Biochemist: How does an antibody grip a patch of greasy and aromatic side chains, flanked by arginines, where backbone supplies many of the hydrogen-bonding groups?

The target is small ribosomal subunit protein bS18 from the Microgenomates group: MEEVKTRSKKFCHFCKTRTEPRYFDMQSLRRHLSDRGRIVPKMRTGTCAKHQRIVGREIKRARHLAILPFTIRI

The starting Fv, with heavy (HC) and light (LC) chains each numbered sequentially, is: VH: QVQLQQSAAELARPGASVKMSCKASGYTFTKHLMHWIKQRPGQGLEWIGYIIPEVGKAEYNQKFRDKTTLTADKSSSTAYMQLSSLTSEDSAVYYCARNLPGIWSFAYWGQGTLVTVSA VL: QAVVTQESALTTSPGETVTLTCRSSTGAVTEGHYANWVQEKPDHLFTGLIGGTSKRIPGVPARFSGSLIGDKAALTITGAQTEDEAIYFCALQYFSISVFGGGTKLTVL

Here is the predicted structure of the unmutated complex.
């Protein structure tokens, strides 16, 4: 049960630092994208469910503005 | 219909600063990026950067980071570019351009603002 | 820094099909480069044609199409017209920056 152990031993970066994901913060959001541009699951990053929903929303907004690509093979 | 109206030509001396404008109409200004592009005489195009009007955040081509400042005024639907410490290399036509939603693009262009820097 | 290369000049005739190409110094052009095509007419009249490799900008005539051909992005004008005489720039996106090519002067005789 790696997910349960990881959850109990990891803390959400956004909770710990009292920050929020933002669509204009490219470096913060980039950490939540895979090499192919897919949104990384919360258990991989240790992000809590609340902040994971916000990450998803902000990434979609960045993609709509064309700031973040859907495919990362540049 | 999307329209980008740019401010009049500027004549300036070396070392001065100029600020030009790009007034947007025909769409919701805060929902799209605004790009800025430079064209020197006899040369191609150089991408300067973009502004995100909703939040006033800009991203720059590194070449232009110390030269340019991009801003936006949501109430007037106007983007601005300021050039500082002018040199003859800054003599060019400067354009604003808007992308399509979700697609990095230069879909709609302003008419350009000519900047002439002369001693 | 990446260099984007285009033909310097091409000549075609009314009714002919012509293809302009756009090459990246970093390797093959892919969908992730979001190839753009822009037309410049006298005097400094710029209009967007294609974004995202193949997405035609609203209002652009259907004779303009964008694609990937081999390792390059391509703009194809099917049935060129005399008013298509212009300079055509491509631009490729490298993450958060764009690089323009030198432009292709298209002559329609």
């Amino acid at each position: 049960m790696e997910e349960v152990k990881t959850r109990s031993k990891k803390f959400c970066h956004f909770c710990k630092t009292r920050t929020e994901p933002r669509y204009f913060d490219m470096q913060s959001l980039r950490r939540h994208l895979s090499d192919r541009g897919r949104i990384v699951p919360k258990m991989r990053t240790g992000t809590c469910a609340k902040h994971q929903r916000i990450v998803g929303r902000e990434i979609k907004r960045a993609r709509h503005l064309a700031i973040l690509p859907f495919t990362i093979r540049i | 219909q999307v329209q980008l109206q740019q401010s009049a030509a500027e004549l300036a001396r070396p070392g001065a600063s100029v600020k030009m404008s790009c007034k947007a109409s025909g769409y919701t200004f805060t929902k799209h990026l605004m790009h800025w592009i430079k064209q020197r005489p006899g040369q191609g195009l150089e991408w300067i950067g973009y502004i995100i009007p909703e939040v006033g955040k800009a991203e720059y081509n590194q070449k232009f980071r110390d030269k340019t400042t991009l801003t936006a005024d949501k109430s007037s639907s106007t983007a601005y570019m300021q050039l500082s410490s002018l040199t003859s290399e800054d003599s060019a036509v400067y354009y604003c351009a808007r992308n399509l939603p979700g697609i990095w693009s230069f879909a709609y262009w302003g008419q350009g603002t000519l900047v002439t820097v002369s001693a | 820094q990446a260099v984007v290369t285009q033909e310097s000049a091409l000549t075609t005739s009314p009714g002919e099909t012509v293809t302009l190409t756009c090459r990246s110094s970093t390797g093959a052009v892919t969908e992730g480069h979001y190839a753009n095509w822009v037309q410049e007419k006298p005097d400094h009249l710029f209009t967007g044609l294609i974004g995202g490799t193949s997405k035609r900008i609203p209002g652009v005539p259907a004779r303009f199409s964008g694609s990937l051909i081999g390792d390059k992005a391509a703009l194809t004008i099917t049935g060129a017209q005399t008013e298509d005489e212009a300079i055509y720039f491509c631009a490729l996106q490298y993450f958060s920056i764009s690089v323009f090519g030198g432009g292709t002067k298209l002559t329609v005789l």

Structural biologist: Every structure and binding effect here is computed, not measured, and may be mistaken. Initially, HC loops cover the target's Tyr23, Phe24, His64 and Ile67, while LC reaches Met26, Arg30, Pro69 and Phe70.

Biochemist: Do HC leucine 33 to phenylalanine and glycine 102 to leucine improve recognition?

Structural biologist: No, predicted recognition worsens. Leu33, in CDR-H1, rests on the target's Ile67, and Gly102, in CDR-H3, hydrogen-bonds backbone to backbone with His64. The variant has no reliable pose, so crowding is only a guess.

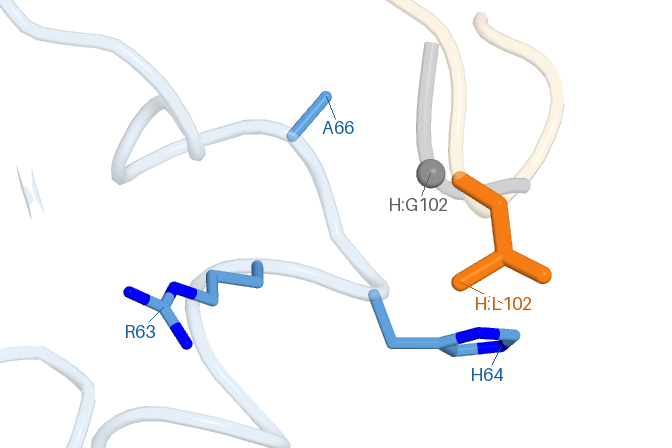
HC glycine 102 to leucine, overlaid on the earlier pose near Arg63, His64 and Ala66, with old side chains gray, new orange and target blue. Throughout, dashed lines are the polar contacts of just the one model drawn; only those that persist from model to model count as bonds in the text.

Biochemist: True or false: HC valine 55 to leucine with lysine 57 to phenylalanine weakens binding.

Structural biologist: True, it is predicted to weaken. Both CDR-H2 residues originally lie against the target's Phe24, with Val55 also meeting Tyr23. The variant's placement is too uncertain to explain the loss.

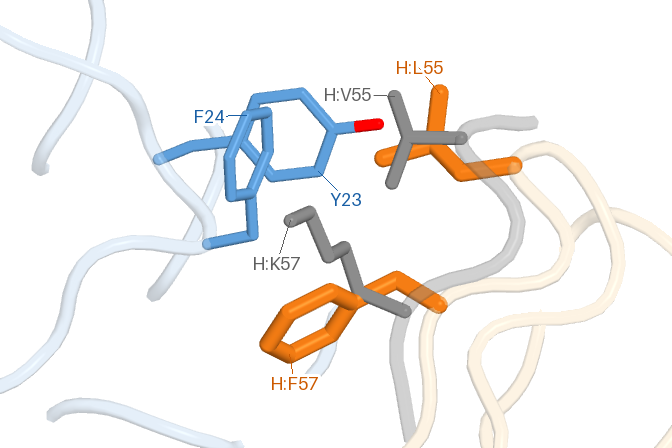
HC valine 55 to leucine and lysine 57 to phenylalanine beside target Tyr23 and Phe24.

Biochemist: In which direction does LC histidine 33 to aspartate push binding?

Structural biologist: Nowhere much, by prediction. Neither side chain at this CDR-L1 position keeps hold of the target. LC Glu31 gains contact with the target's Ile72, without evident benefit.

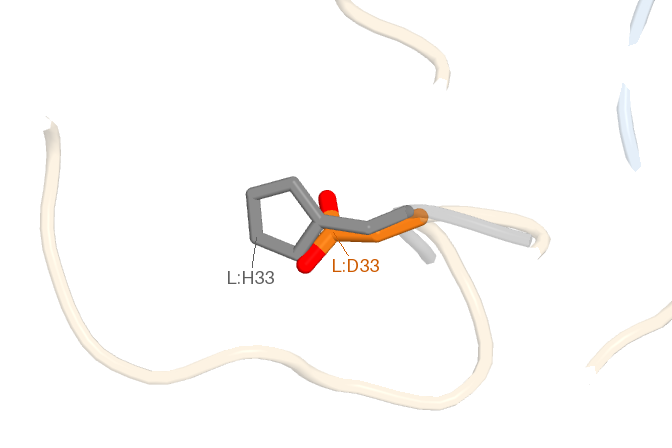
LC histidine 33 to aspartate, old binder overlaid on the new pose, with no target residue close enough to draw.

Biochemist: Do HC glycine 102 to leucine and LC tyrosine 34 to leucine make a weaker binder?

Structural biologist: No, modelled binding is about unchanged. Leu102 keeps the backbone bond and adds packing against the target's His64 and Phe70. LC position 34 gives up touching Pro69 and bonding to Phe70's backbone, and HC Val55 leaves Tyr23. Gains may offset losses. The starting Fv remains the working design.

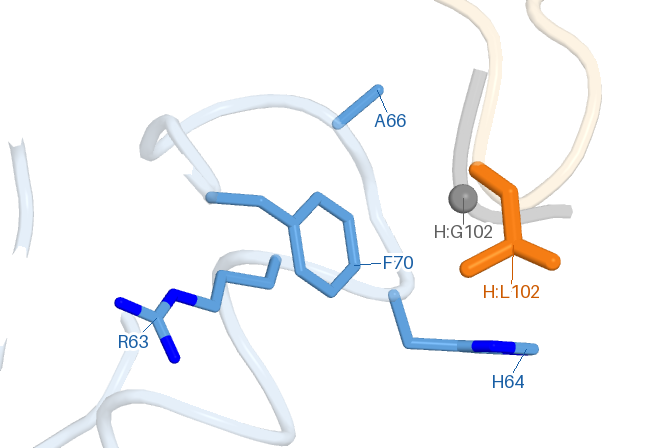
HC glycine 102 to leucine near target Arg63, His64, Ala66 and Phe70.

Biochemist: Do HC isoleucine 52 to arginine and LC tyrosine 94 to valine improve recognition?

Structural biologist: No, predicted recognition falls sharply, with no dependable pose. Ile52 nestles among the target's Tyr23, Phe24 and Ile67, whereas Tyr94 makes no lasting contact. A long, charged side chain plausibly suits that greasy spot poorly, though neither swap is isolated.

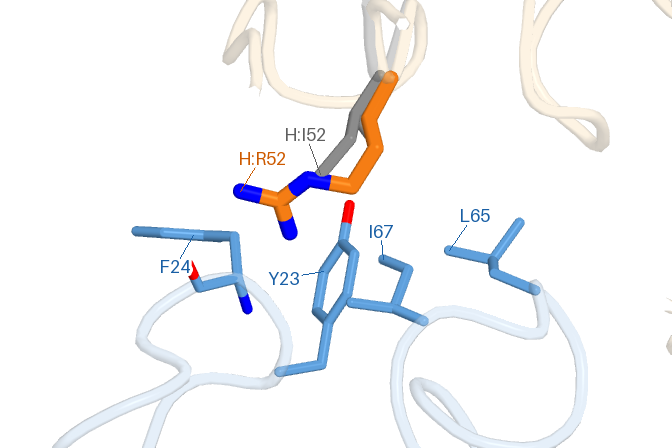
HC isoleucine 52 to arginine, overlaid on the earlier pose near target Tyr23, Phe24, Leu65 and Ile67.

Biochemist: True or false: HC leucine 33 to tyrosine with tryptophan 104 to leucine weakens binding.

Structural biologist: True, and greatly, in the prediction. This alters the contact with the target's Ile67 and removes a CDR-H3 ring that grazes Ala66. Without a trustworthy pose, either could be responsible.

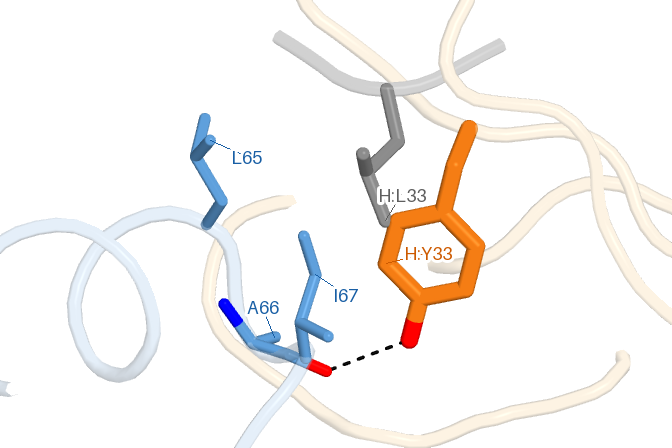
HC leucine 33 to tyrosine near target Leu65, Ala66 and Ile67.

Biochemist: Which way does HC valine 55 to serine push binding?

Structural biologist: It is expected to stay put. Serine still meets the target's Phe24 and trades packing on Tyr23 for a backbone hydrogen bond to it, apparently an even exchange. Valine stays.

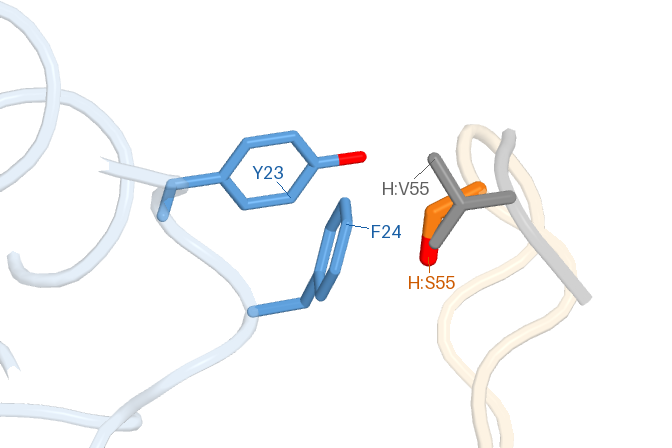
HC valine 55 to serine beside target Tyr23 and Phe24.

Biochemist: Do HC leucine 33 to tryptophan and LC tyrosine 94 to alanine make a weaker binder?

Structural biologist: Yes, a far weaker one is predicted, with no credible pose. Tryptophan may not fit where leucine meets the target's Ile67, although losing Tyr94 could also unsettle CDR-L3.

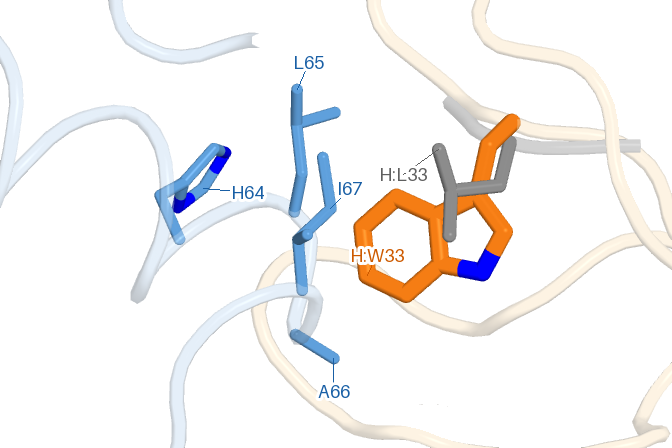
HC leucine 33 to tryptophan, overlaid on the earlier pose near target His64, Leu65, Ala66 and Ile67.

Biochemist: Do HC leucine 33 to phenylalanine and tyrosine 50 to aspartate improve recognition?

Structural biologist: No, computed recognition is much poorer, and the pose unresolved. Both original residues press on the target's Ile67, and a carboxylate would be costly to bury against that hydrocarbon. Every ring tried at HC 33 accompanies a loss, but always alongside another swap.

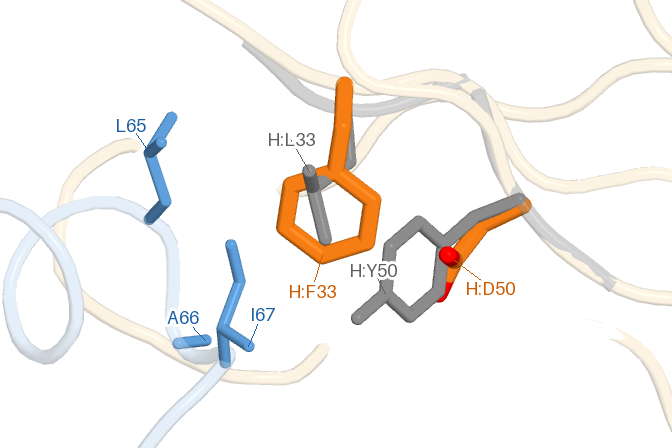
HC leucine 33 to phenylalanine and tyrosine 50 to aspartate, overlaid on the earlier pose near target Leu65, Ala66 and Ile67.

Biochemist: True or false: LC glutamine 93 to arginine with phenylalanine 95 to leucine weakens binding.

Structural biologist: False, predicted binding strengthens. In CDR-L3, Gln93 merely brushes the target's Ala66, while arginine hydrogen-bonds to the backbone of Ala66 and Ile67. Leu95 only skims Arg30, where phenylalanine covers it and Met26. Arginine's reach and hydrogen-bond donors may outweigh that lost packing, but the credit belongs to the pair. Both enter the working design.

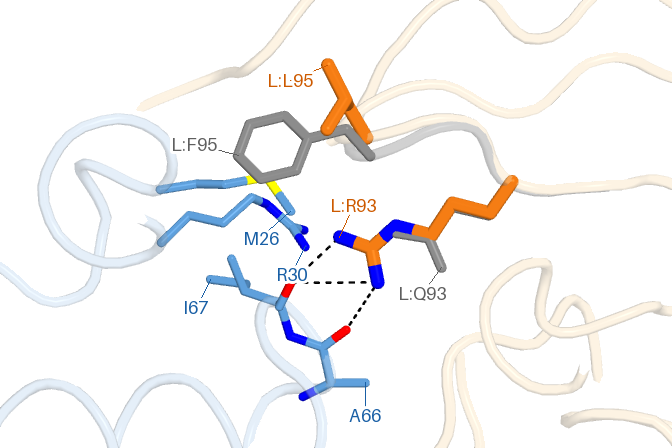
LC glutamine 93 to arginine and phenylalanine 95 to leucine, old binder overlaid on the new pose, near target Met26, Arg30, Ala66 and Ile67.

Biochemist: In which direction does HC proline 101 to arginine push binding?

Structural biologist: Upward, by prediction. Proline, in CDR-H3, hardly reaches the target's His64, whereas arginine lies against it. The longer side chain probably buries more surface, and removing proline may also relax the loop. The working design keeps this swap too.

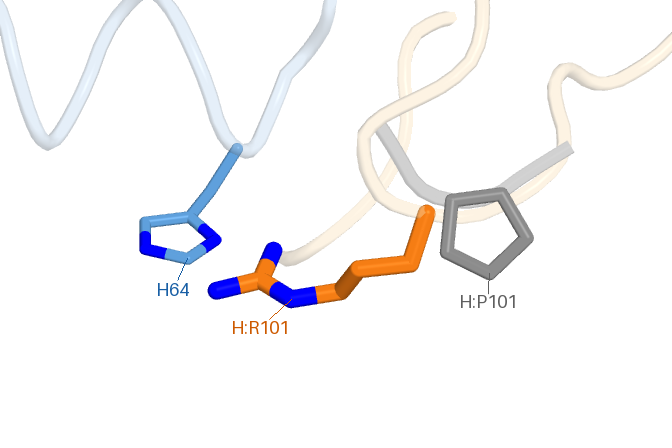
HC proline 101 to arginine beside target His64.

Biochemist: Do HC leucine 33 to asparagine and lysine 57 to alanine make a weaker binder?

Structural biologist: Yes, much weaker as modelled. Leu33 by now touches the target's Leu65 and Ile67; asparagine replaces that packing with a hydrogen bond to Leu65's backbone. Ala57 still meets Phe24. Elsewhere in HC, Asn99 loses its own bond to Leu65's backbone, Ile52 leaves Tyr23 and Arg101 leaves His64. One polar contact seems poor compensation.

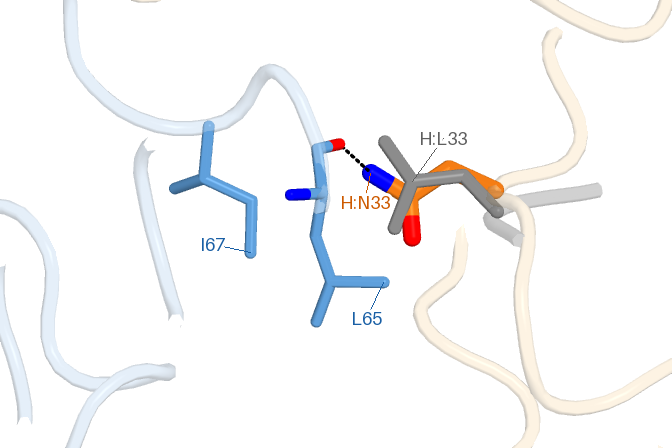
HC leucine 33 to asparagine near target Leu65 and Ile67.

Biochemist: Does HC lysine 57 to tyrosine improve recognition?

Structural biologist: No, predicted recognition is essentially unaffected. Either side chain lies on the target's Phe24, while LC Ser96 loses touch with Met26. A ring seems tolerated without adding anything, so lysine stays.

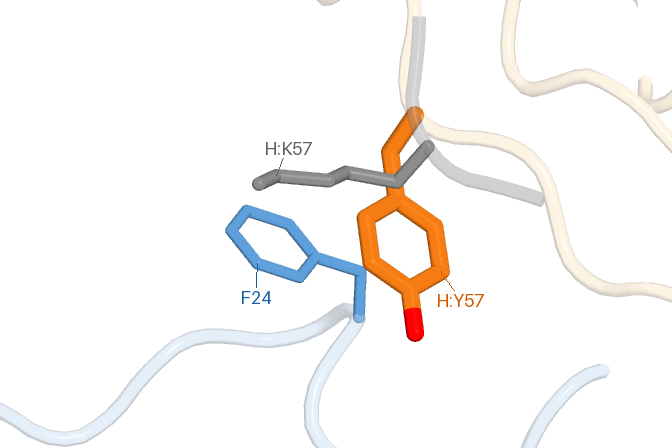
HC lysine 57 to tyrosine beside target Phe24.

Biochemist: True or false: HC isoleucine 52 to valine with LC tyrosine 34 to serine weakens binding.

Structural biologist: False, it is predicted to strengthen, and both swaps join the working design. Valine keeps the target's Tyr23 but releases Phe24 and Ile67. Tyr34 by now only grazes Pro69 and Ile72, and serine makes no stable contact. LC Ser96 also leaves Met26. These contacts don't explain the gain; perhaps smaller side chains let the surfaces settle together.

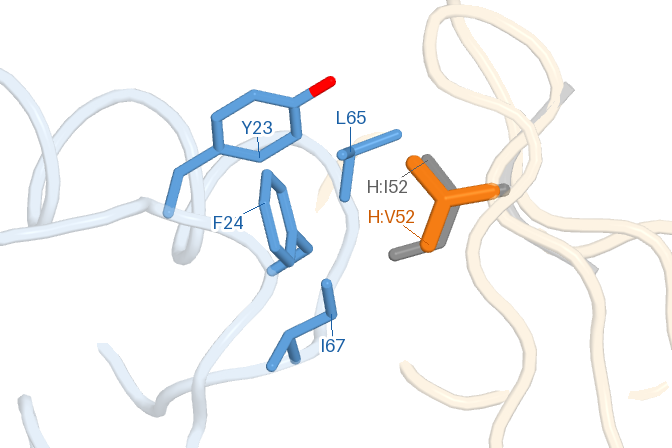
HC isoleucine 52 to valine near target Tyr23, Phe24, Leu65 and Ile67.

Biochemist: Which way does HC valine 52 to phenylalanine push binding?

Structural biologist: Steeply downward, in the prediction. The ring keeps the target's Tyr23 and adds Leu65 and Ile67, while HC Glu59 gains Met26 and LC Arg93 gains Pro69. But HC Leu33 loses Leu65, and both Arg101's packing and Gly102's backbone bond with His64 disappear. The extra bulk seems to lever CDR-H3 away.

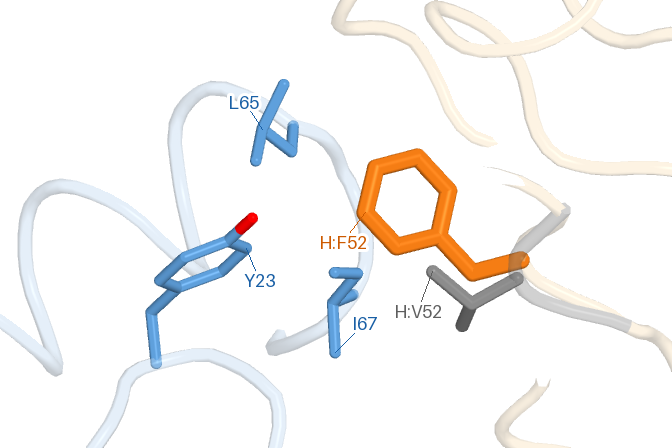
HC valine 52 to phenylalanine, old binder overlaid on the new pose, near target Tyr23, Leu65 and Ile67.

Biochemist: Which design comes out best overall?

Structural biologist: The one carrying HC Val52 and Arg101 with LC Ser34, Arg93 and Leu95. It is confidently posed and predicted to bind far better than the start.

Its sequence is: VH: QVQLQQSAAELARPGASVKMSCKASGYTFTKHLMHWIKQRPGQGLEWIGYIVPEVGKAEYNQKFRDKTTLTADKSSSTAYMQLSSLTSEDSAVYYCARNLRGIWSFAYWGQGTLVTVSA VL: QAVVTQESALTTSPGETVTLTCRSSTGAVTEGHSANWVQEKPDHLFTGLIGGTSKRIPGVPARFSGSLIGDKAALTITGAQTEDEAIYFCALRYLSISVFGGGTKLTVL

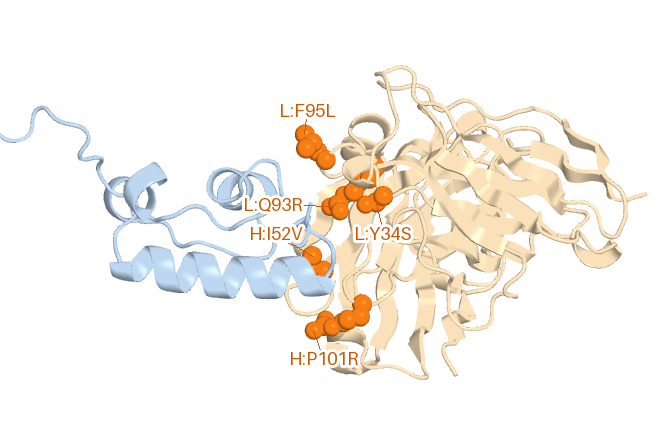
The final complex, target pale blue and binder pale orange, with side chains that differ from the start as orange spheres.

Biochemist: So what does this target want from a binder?

Structural biologist: The predictions favor gripping its stretch from His64 to Ile67 through both backbone and side chains. Hydrogen bonds come from HC Gly102 to His64, HC Asn99 to Leu65, and long, donor-rich LC Arg93 to Ala66 and Ile67. Packing comes from HC Arg101 on His64, Trp104 on Ala66, and aliphatic Leu33 on Leu65 and Ile67.

Toward the target's Tyr23 and Phe24, they favor a compact hydrophobic residue at HC 52, with more latitude at 55 and 57. LC Leu95 suffices against Arg30, and LC 34 can be small. They disfavor bulk at HC 52 and, judging only from paired swaps, charge at HC 50 or 52 and rings or asparagine at HC 33. New contacts appear to be a poor bargain when they cost the hold on His64.